# A minibinder on the helical face of a DUF4145 protein

The surface covered by this 78-residue minibinder belonged to a DUF4145 domain-containing protein from Micrococcaceae. It comprised two helical stretches and part of the loop between them, with exposed hydrophobic side chains set among aspartates and glutamates. The binder lay across it using its second and third helices.

Target sequence: MTRHGDATSNGLTLPSTSSIKIEAAFKCDNCRRLSIGSTIGIERDMTGAANSPNWWDARPITWTPHVIGGKEFADVPEHIASAADEAYKCRSINALRGSILLARGVVEATAKERGIDKGMLHAKIEALHAQGDIRGFTRDAAHELRFLGNDMAHGDFINDVDNDDADAVLDVMTEILSEVYQGPARVNRMKAKRQAKE

Starting binder: MEALIARGESLLRRGRFSAAELNEFRRRLLKAYGRFLRSQRAAAAAGEDTAAVRRERDRMQRLFGLAFALSKRLRAMQ

Predicted complex (target, then binder):
């Protein structure tokens, strides 16, 4: 994102603070479309700092319109890849709880596709490991994803999740898909190439 | 990662802690795992298997061990 024009403020002070909402136009470096980035600052920031790229880089930015970004999962069955892509799309619009719950669903669907369709998620994660689909580190990380998702499933939204929580959950989901599907597919292609040469 | 290991060891030494304290430890552990994956992938791409890379793996293994021990302890308190 490259800034396009000077930052502005609507002049309204946020309730119970001296903070103001500061907005600026940005251009996407890929698609060249304009977006509005907004953040919270103070009146003094409008005298120069808000026109500096470094100032914007150091703070959280809310985008209008939101950029929706998914992720492609080669070698993963389509119905699972679609759900994993949707988890990333949720993340891209800051639907953090949705992203986490979808990632949990991806793990469930992966177990089912691997022939593990009974039991609770705990048992499914252990079975994936026992049959060699995932490594011990990945099994352990999957249980931490399970614990975080359990809190949300019980309606405990008082303990808000943050961006790093969602990103970590998506990292675990992606590692599972890599070990179950993408790694073996890559090995099989290498074997096929070597055998064709012979 | 050292600070989180120290926190987990401190909770275990106390012998009594809340589910909320364990949940906070687990959330921090999951974030550390995300950073760990990125670091290990970068090392693998560079062909590195240094002592520092192996220590990072050992520390991550220690963190998962602490999560297991704390979970077992909390279950025993109930």
């Amino acid at each position: 994102m490259t800034r396009h024009g000077d930052a502005t403020s609507n002049g309204l002070t946020l309730p119970s603070t001296s903070s103001i909402k500061i907005e600026a136009a940005f251009k996407c470096d890929n698609c060249r479309r304009l977006s509005i980035g907004s953040t919270i600052g103070i009146e003094r920031d409008m005298t120069g700092a808000a026109n500096s790229p470094n100032w914007w880089d150091a703070r959280p930015i809310t985008w209008t319109p939101h950029v929706i970004g998914g992720k492609e999962f080669a070698d993963v069955p389509e119905h699972i890849a679609s759900a994993a892509d949707e988890a990333y799309k949720c993340r891209s619009i800051n639907a953090l709880r949705g992203s986490i719950l979808l990632a949990r669903g991806v793990v469930e669907a992966t177990a089912k596709e691997r022939g593990i369709d009974k039991g609770m998620l705990h048992a499914k994660i252990e079975a994936l490991h026992a049959q060699g689909d995932i490594r011990g580190f990945t099994r352990d990380a999957a249980h931490e994803l399970r614990f975080l998702g359990n809190d949300m499933a019980h309606g405990d939204f008082i303990n808000d999740v943050d961006n790093d929580d969602a990103d970590a959950v998506l990292d675990v989901m992606t590692e599972i898909l890599s070990e179950v599907y993408q790694g073996p597919a890559r090995v099989n292609r290498m074997k096929a190439k070597r055998q064709a040469k012979e | 990662m050292e600070a989180l290991i120290a926190r987990g060891e401190s909770l275990l030494r106390r012998g009594r802690f809340s589910a909320a304290e364990l949940n906070e430890f687990r959330r921090r552990l999951l974030k550390a795992y995300g950073r760990f994956l990125r670091s290990q992938r970068a090392a693998a791409a560079a062909g590195e298997d240094t002592a520092a890379v192996r220590r990072e793996r050992d520390r991550m293994q220690r963190l998962f061990g602490l999560a297991f021990a704390l979970s077992k302890r909390l279950r025993a308190m109930q």

All structures and binding changes described here came from computation, and none was observed in an experiment. Each mutant was built on the running best and compared with it.

## Arginines and leucines of helix 2

The first mutant was R27W/F64M. Binder R27 lay against target L148, hydrogen-bonded to the D160 backbone and formed a salt bridge with D165, while binder F64 touched F137, D140 and A141. Once these mutations were introduced, the binder became a far weaker one in the prediction, with no reliable placement on the target. Tryptophan cannot replace arginine's charge, a plausible cause, although the loss of the F64 ring may also have contributed.

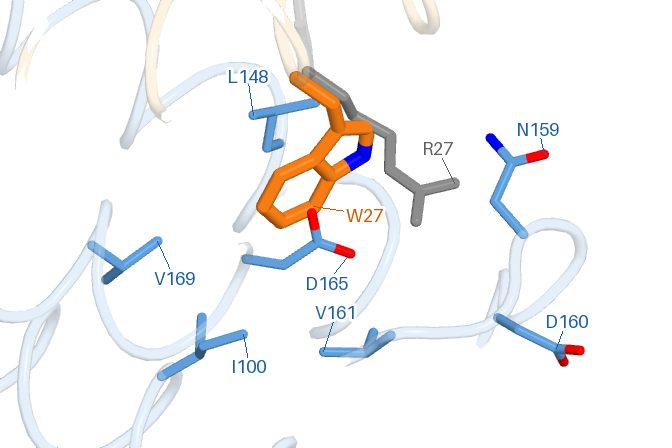
R27W near target L148, D160 and D165, with the old side chain gray, the new one orange and target residues blue. In every panel, a dashed line is a polar contact in that particular model; the discussion ignores those that don't recur across predictions.

R38K shortened a binder side chain that formed a salt bridge with target D171. Against the running best, this variant roughly tied on predicted affinity and was not kept. K38 made no lasting contact. Elsewhere, binder F36 reached target F137 and F64 reached E144, while R27 left L148. The R38 bridge was apparently dispensable, or these shifts made up for it.

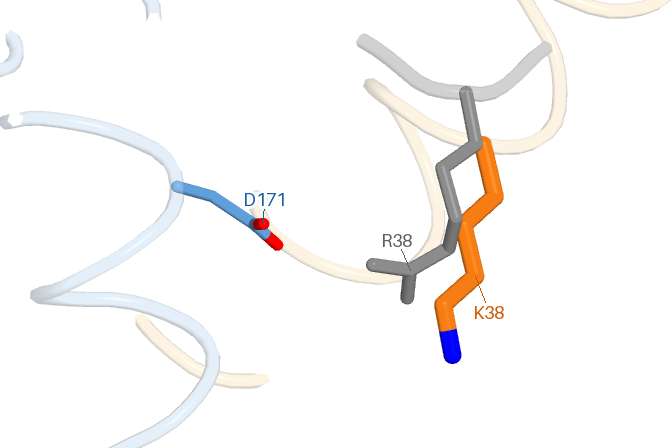
R38K beside target D171.

L30F enlarged a binder leucine that rested on target E144 and A168, between the two helical stretches. The mutation seemed to diminish computed affinity, and the complex could no longer be modelled with confidence. A rigid aromatic ring was probably too bulky for that space.

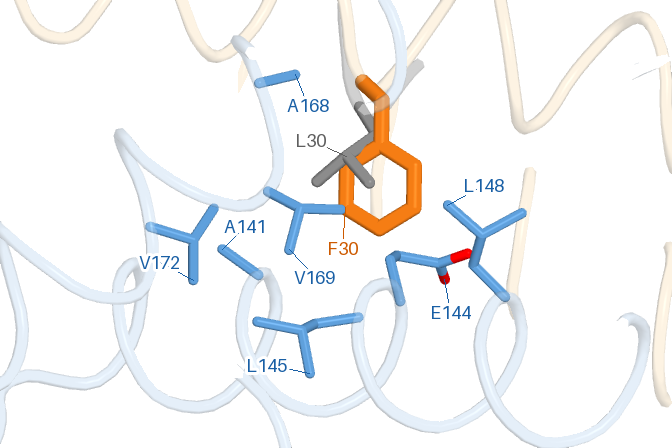
L30F among target E144, L145, L148 and A168.

L30N/L37G changed the same leucine along with binder L37, which lay against target D171 and E175. With both introduced, predicted binding became much weaker, and no dependable binding mode emerged. Asparagine would put a polar amide in a largely nonpolar site, while glycine removes a side chain and loosens a helix. Either could have been responsible.

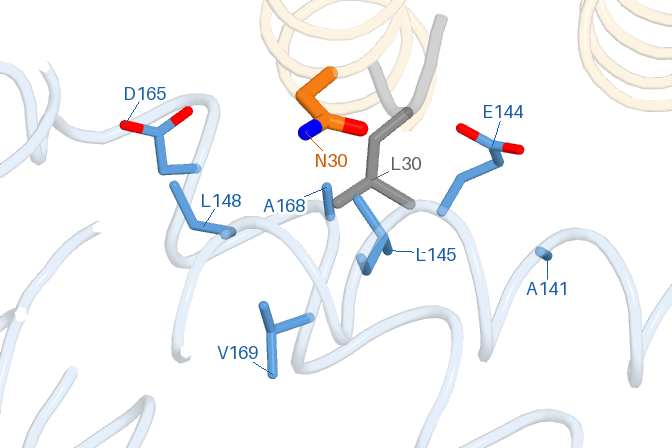
L30N with target E144, L148 and A168 nearby.

## The binder's loop and the edge near F137

E48L replaced a glutamate in a binder loop that had no regular contact with the target. This variant won on predicted affinity and became the running best. L48 stayed clear of the target too, so the contacts did not explain the gain. Removing a negative charge may have helped against an acidic surface.

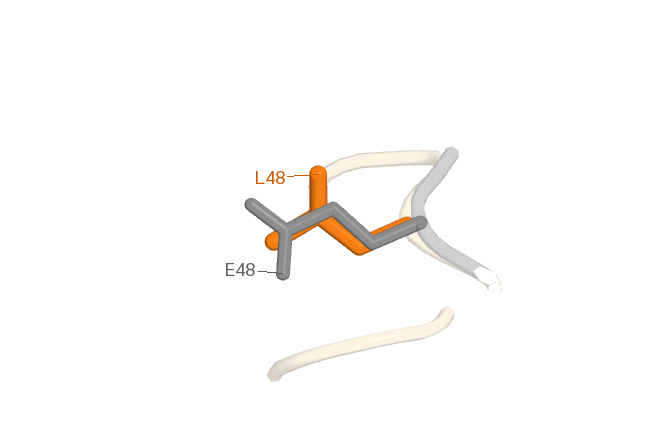
E48L, with no target residue close enough to draw.

R57S altered a residue of binder helix 3 that, in the new running best, leaned on target F137. It appeared to reduce affinity in the model and was dropped. Serine only grazed F137, which suggested that arginine's long side chain had been useful for covering the ring.

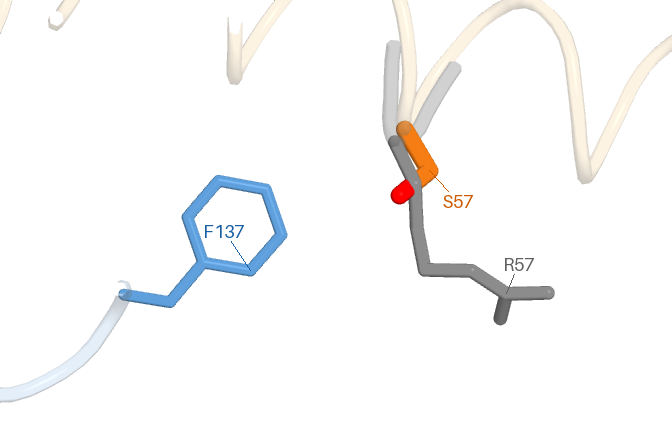
R57S next to target F137.

## Along the length of helix 2

L29K/L30A changed neighbouring binder leucines, L29 touching target E144 and L30 touching A168. Once the pair was in place, the binder was predicted to be far weaker, and its position on the target became uncertain. The effect of K29 could not be separated out, but alanine probably left a gap. Together with the phenylalanine and asparagine results, this pointed to a preference for a medium-sized aliphatic side chain at position 30.

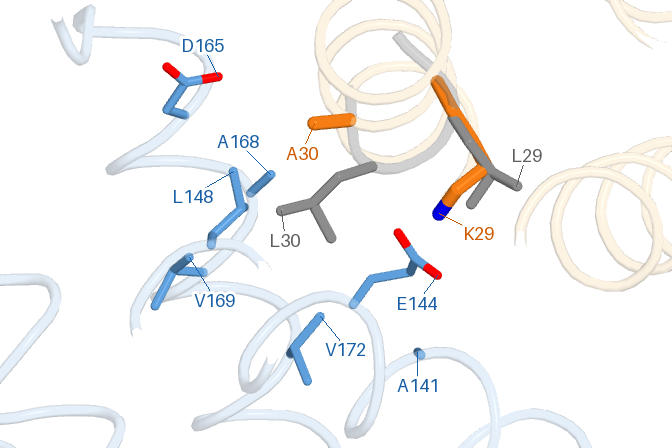
L29K/L30A facing target E144, L148 and A168.

R41Y replaced the binder arginine that formed a salt bridge with target E175. Against the running best, the variant lost heavily on computed affinity, with no convincing docked arrangement. Tyrosine can donate a hydrogen bond, but it lacks the positive charge that this carboxylate probably called for.

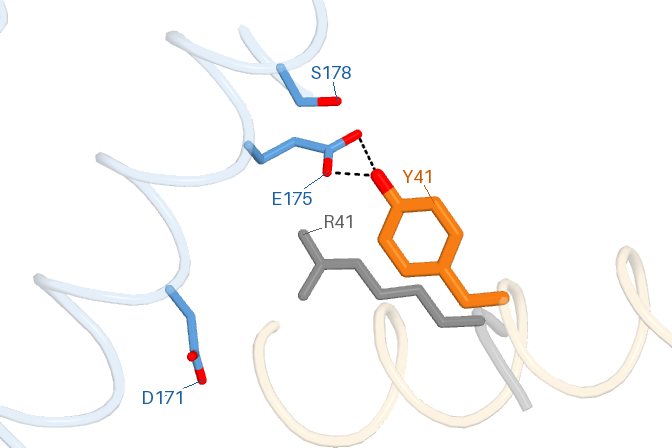
R41Y near target D171, E175 and S178.

R26Y/F64M involved both contacting helices. Binder R26 paired with target E144 and lay along F147, while F64 covered F137, D140, A141 and E144. The mutations seemed to cut predicted affinity sharply, leaving no trustworthy model of the complex. Losing a salt bridge and an aromatic contact could both have hurt. F64M was never tested alone, so its share remained unknown.

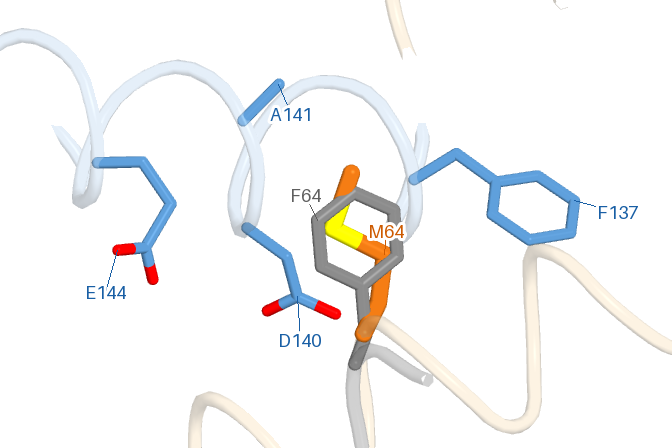
F64M opposite target F137, D140, A141 and E144.

## The acidic loop and helix 3

K31R/R75E combined an interface mutation with an outlying one. Binder K31 formed salt bridges with target D162 and D165 and lay against D164 and D165, whereas R75 had no persistent partner. With these introduced, the binder became tighter in the prediction, and the pair was carried forward. R31 kept the bridges and the D164 contact, though it no longer nestled against D165, and E75 remained free. The broad guanidinium group may have suited the clustered carboxylates, but neither mutation could be credited individually.

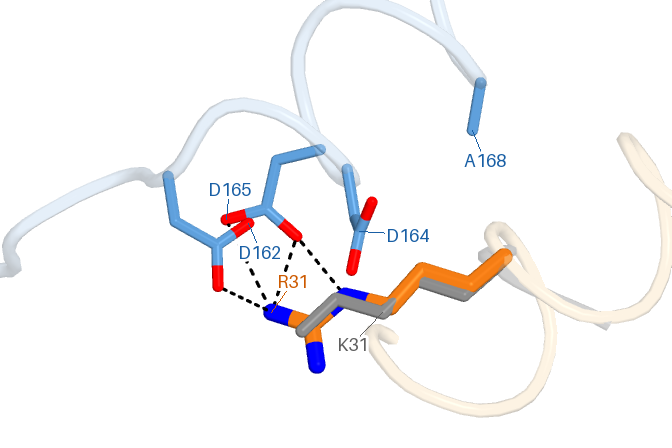
K31R beside target D162, D164 and D165.

Q61E/S71G lay in binder helix 3, where Q61 touched target F137 and S71 made no stable contact. The variant beat the running best on modelled affinity and replaced it. E61 still rested on F137, as its similar shape would allow, and G71 gained no partner. The contacts offered no explanation for the improvement.

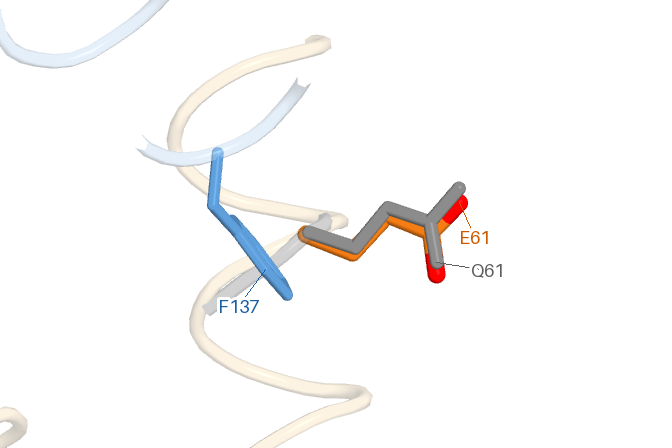
Q61E against target F137.

## Positions beside the interface

A19P/A32E changed two alanines of binder helix 2, neither in steady contact with the target. The pair seemed to leave predicted affinity about intact and was not retained. Neither new residue engaged the target. Proline was probably tolerated because position 19 lay near the start of the helix, where it costs little.

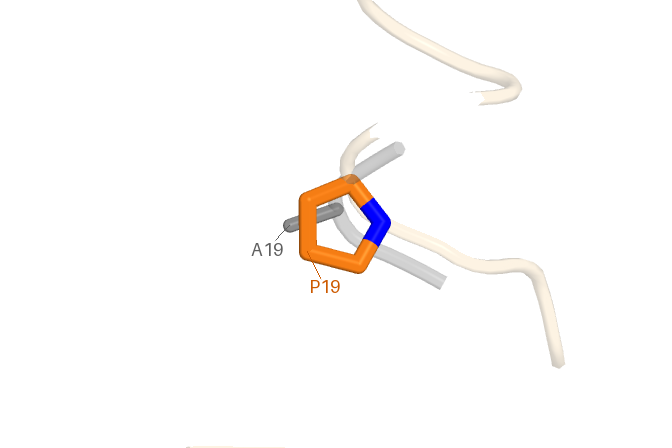
A19P, with no target residue within drawing range.

L22M/L70I made conservative swaps in binder helices 2 and 3, at leucines that did not consistently touch the target. Once they were introduced, the binder was expected to be weaker. The replacements made no lasting target contacts either. A disturbance of the binder's own packing was possible, but the interface gave no clue.

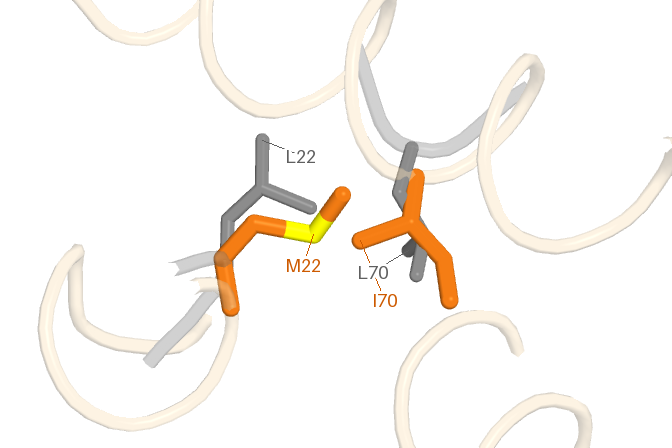
L22M/L70I, with no target residue near enough to show.

## Arginines facing E175 and D165

R41M returned to the binder's salt bridge with target E175. Against the running best, this variant lost by a wide margin on predicted affinity and could not be placed reliably. Methionine is long and flexible but neutral. Since tyrosine had fared similarly, the missing charge and hydrogen bonding of arginine were the likeliest common cause.

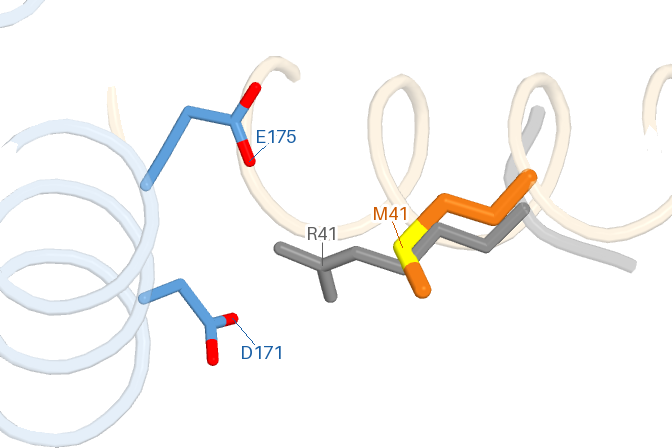
R41M near target D171 and E175.

R27E reversed the charge of the binder residue that contacted target L148, the D160 backbone and D165. It appeared to diminish computed affinity greatly, and no credible binding mode remained. Glutamate would face an acidic patch and could not donate a hydrogen bond to the backbone. This mutant implicated R27 on its own, as R27W/F64M could not.

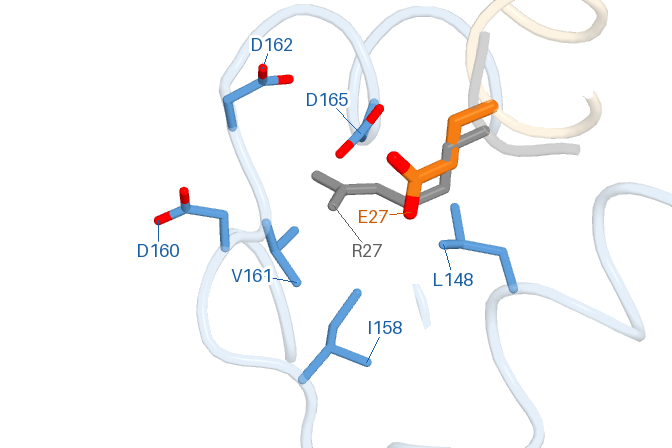
R27E among target L148, D160, D162 and D165.

## Outer positions of helices 1 and 3

R14E/E56R/L66P changed R14 in binder helix 1 and E56 and L66 in helix 3, none of which held a target contact. Once all three were introduced, the binder became tighter by prediction, and this mutant became the running best. The new residues made no steady target contacts, but the interface shifted. Binder Y33 moved from target V172 to F137, L37 picked up V172, M60 left F137, F64 left D140, and R26 came close to the like-charged R146. Proline within a helix usually bends or breaks it, so it may have reseated helix 3, but no mutation was isolated and the cause remained unclear.

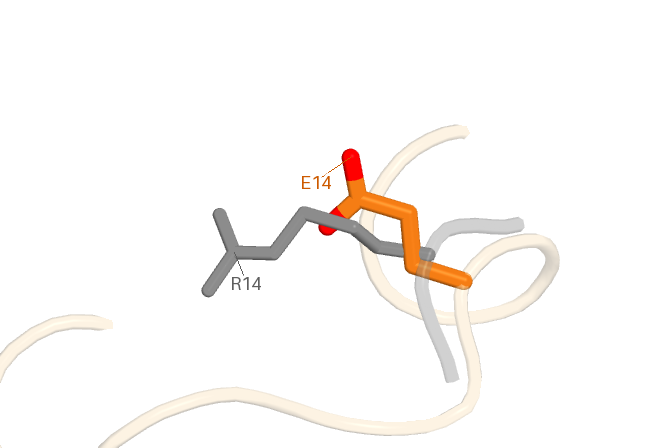
R14E, with no target residue close enough to appear.

## The resulting complex

That mutant was the best overall. It carried R14E/K31R/E48L/E56R/Q61E/L66P/S71G/R75E, had a confidently modelled interface and was predicted to bind far better than the starting design.

Final binder: MEALIARGESLLREGRFSAAELNEFRRRLLRAYGRFLRSQRAAAAAGLDTAAVRRRRDRMERLFGPAFALGKRLEAMQ

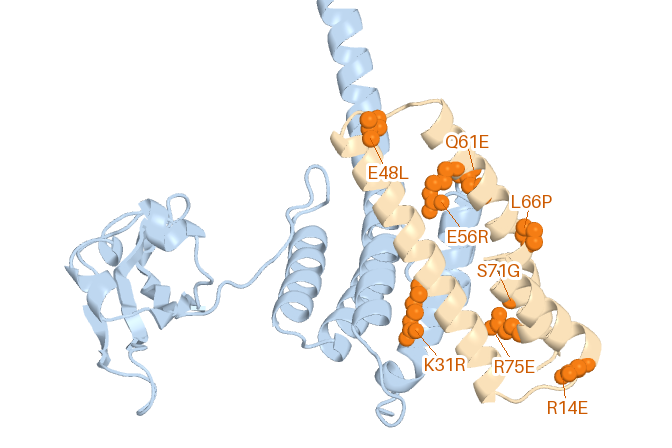
The whole final complex, with the target pale blue, the binder pale orange and side chains that differ from the start as orange spheres.

## What this target wants

The predictions favored a binder helix that presented arginines to the target's carboxylates, with leucines between them. The clearest preferences were for R27, serving D165 and the D160 backbone, and R41, which in the final model bridged to D171 and E175 and hydrogen-bonded to the D171 backbone. Position 30 favored leucine, fitted among target E144, L148 and A168. Position 31 suited a cation facing D162 and D165, while position 38 tolerated lysine. R26 against E144 and F147, and L37 against D171, V172 and E175, looked worth keeping, though neither was changed alone.

On the other flank, the models favored covering target F137 with aromatic or long side chains. Binder Y33, E61, F64 and F68 did so in the final complex, with K72 pairing with nearby D140.

The predictions argued against an acidic residue at 27, a neutral one at 41, a bulky aromatic at 30 (and probably a small or polar one), and shortening R57 to serine. Positions outside the interface were worth exploring, since every predicted gain included one, although the contacts did not establish why they might help.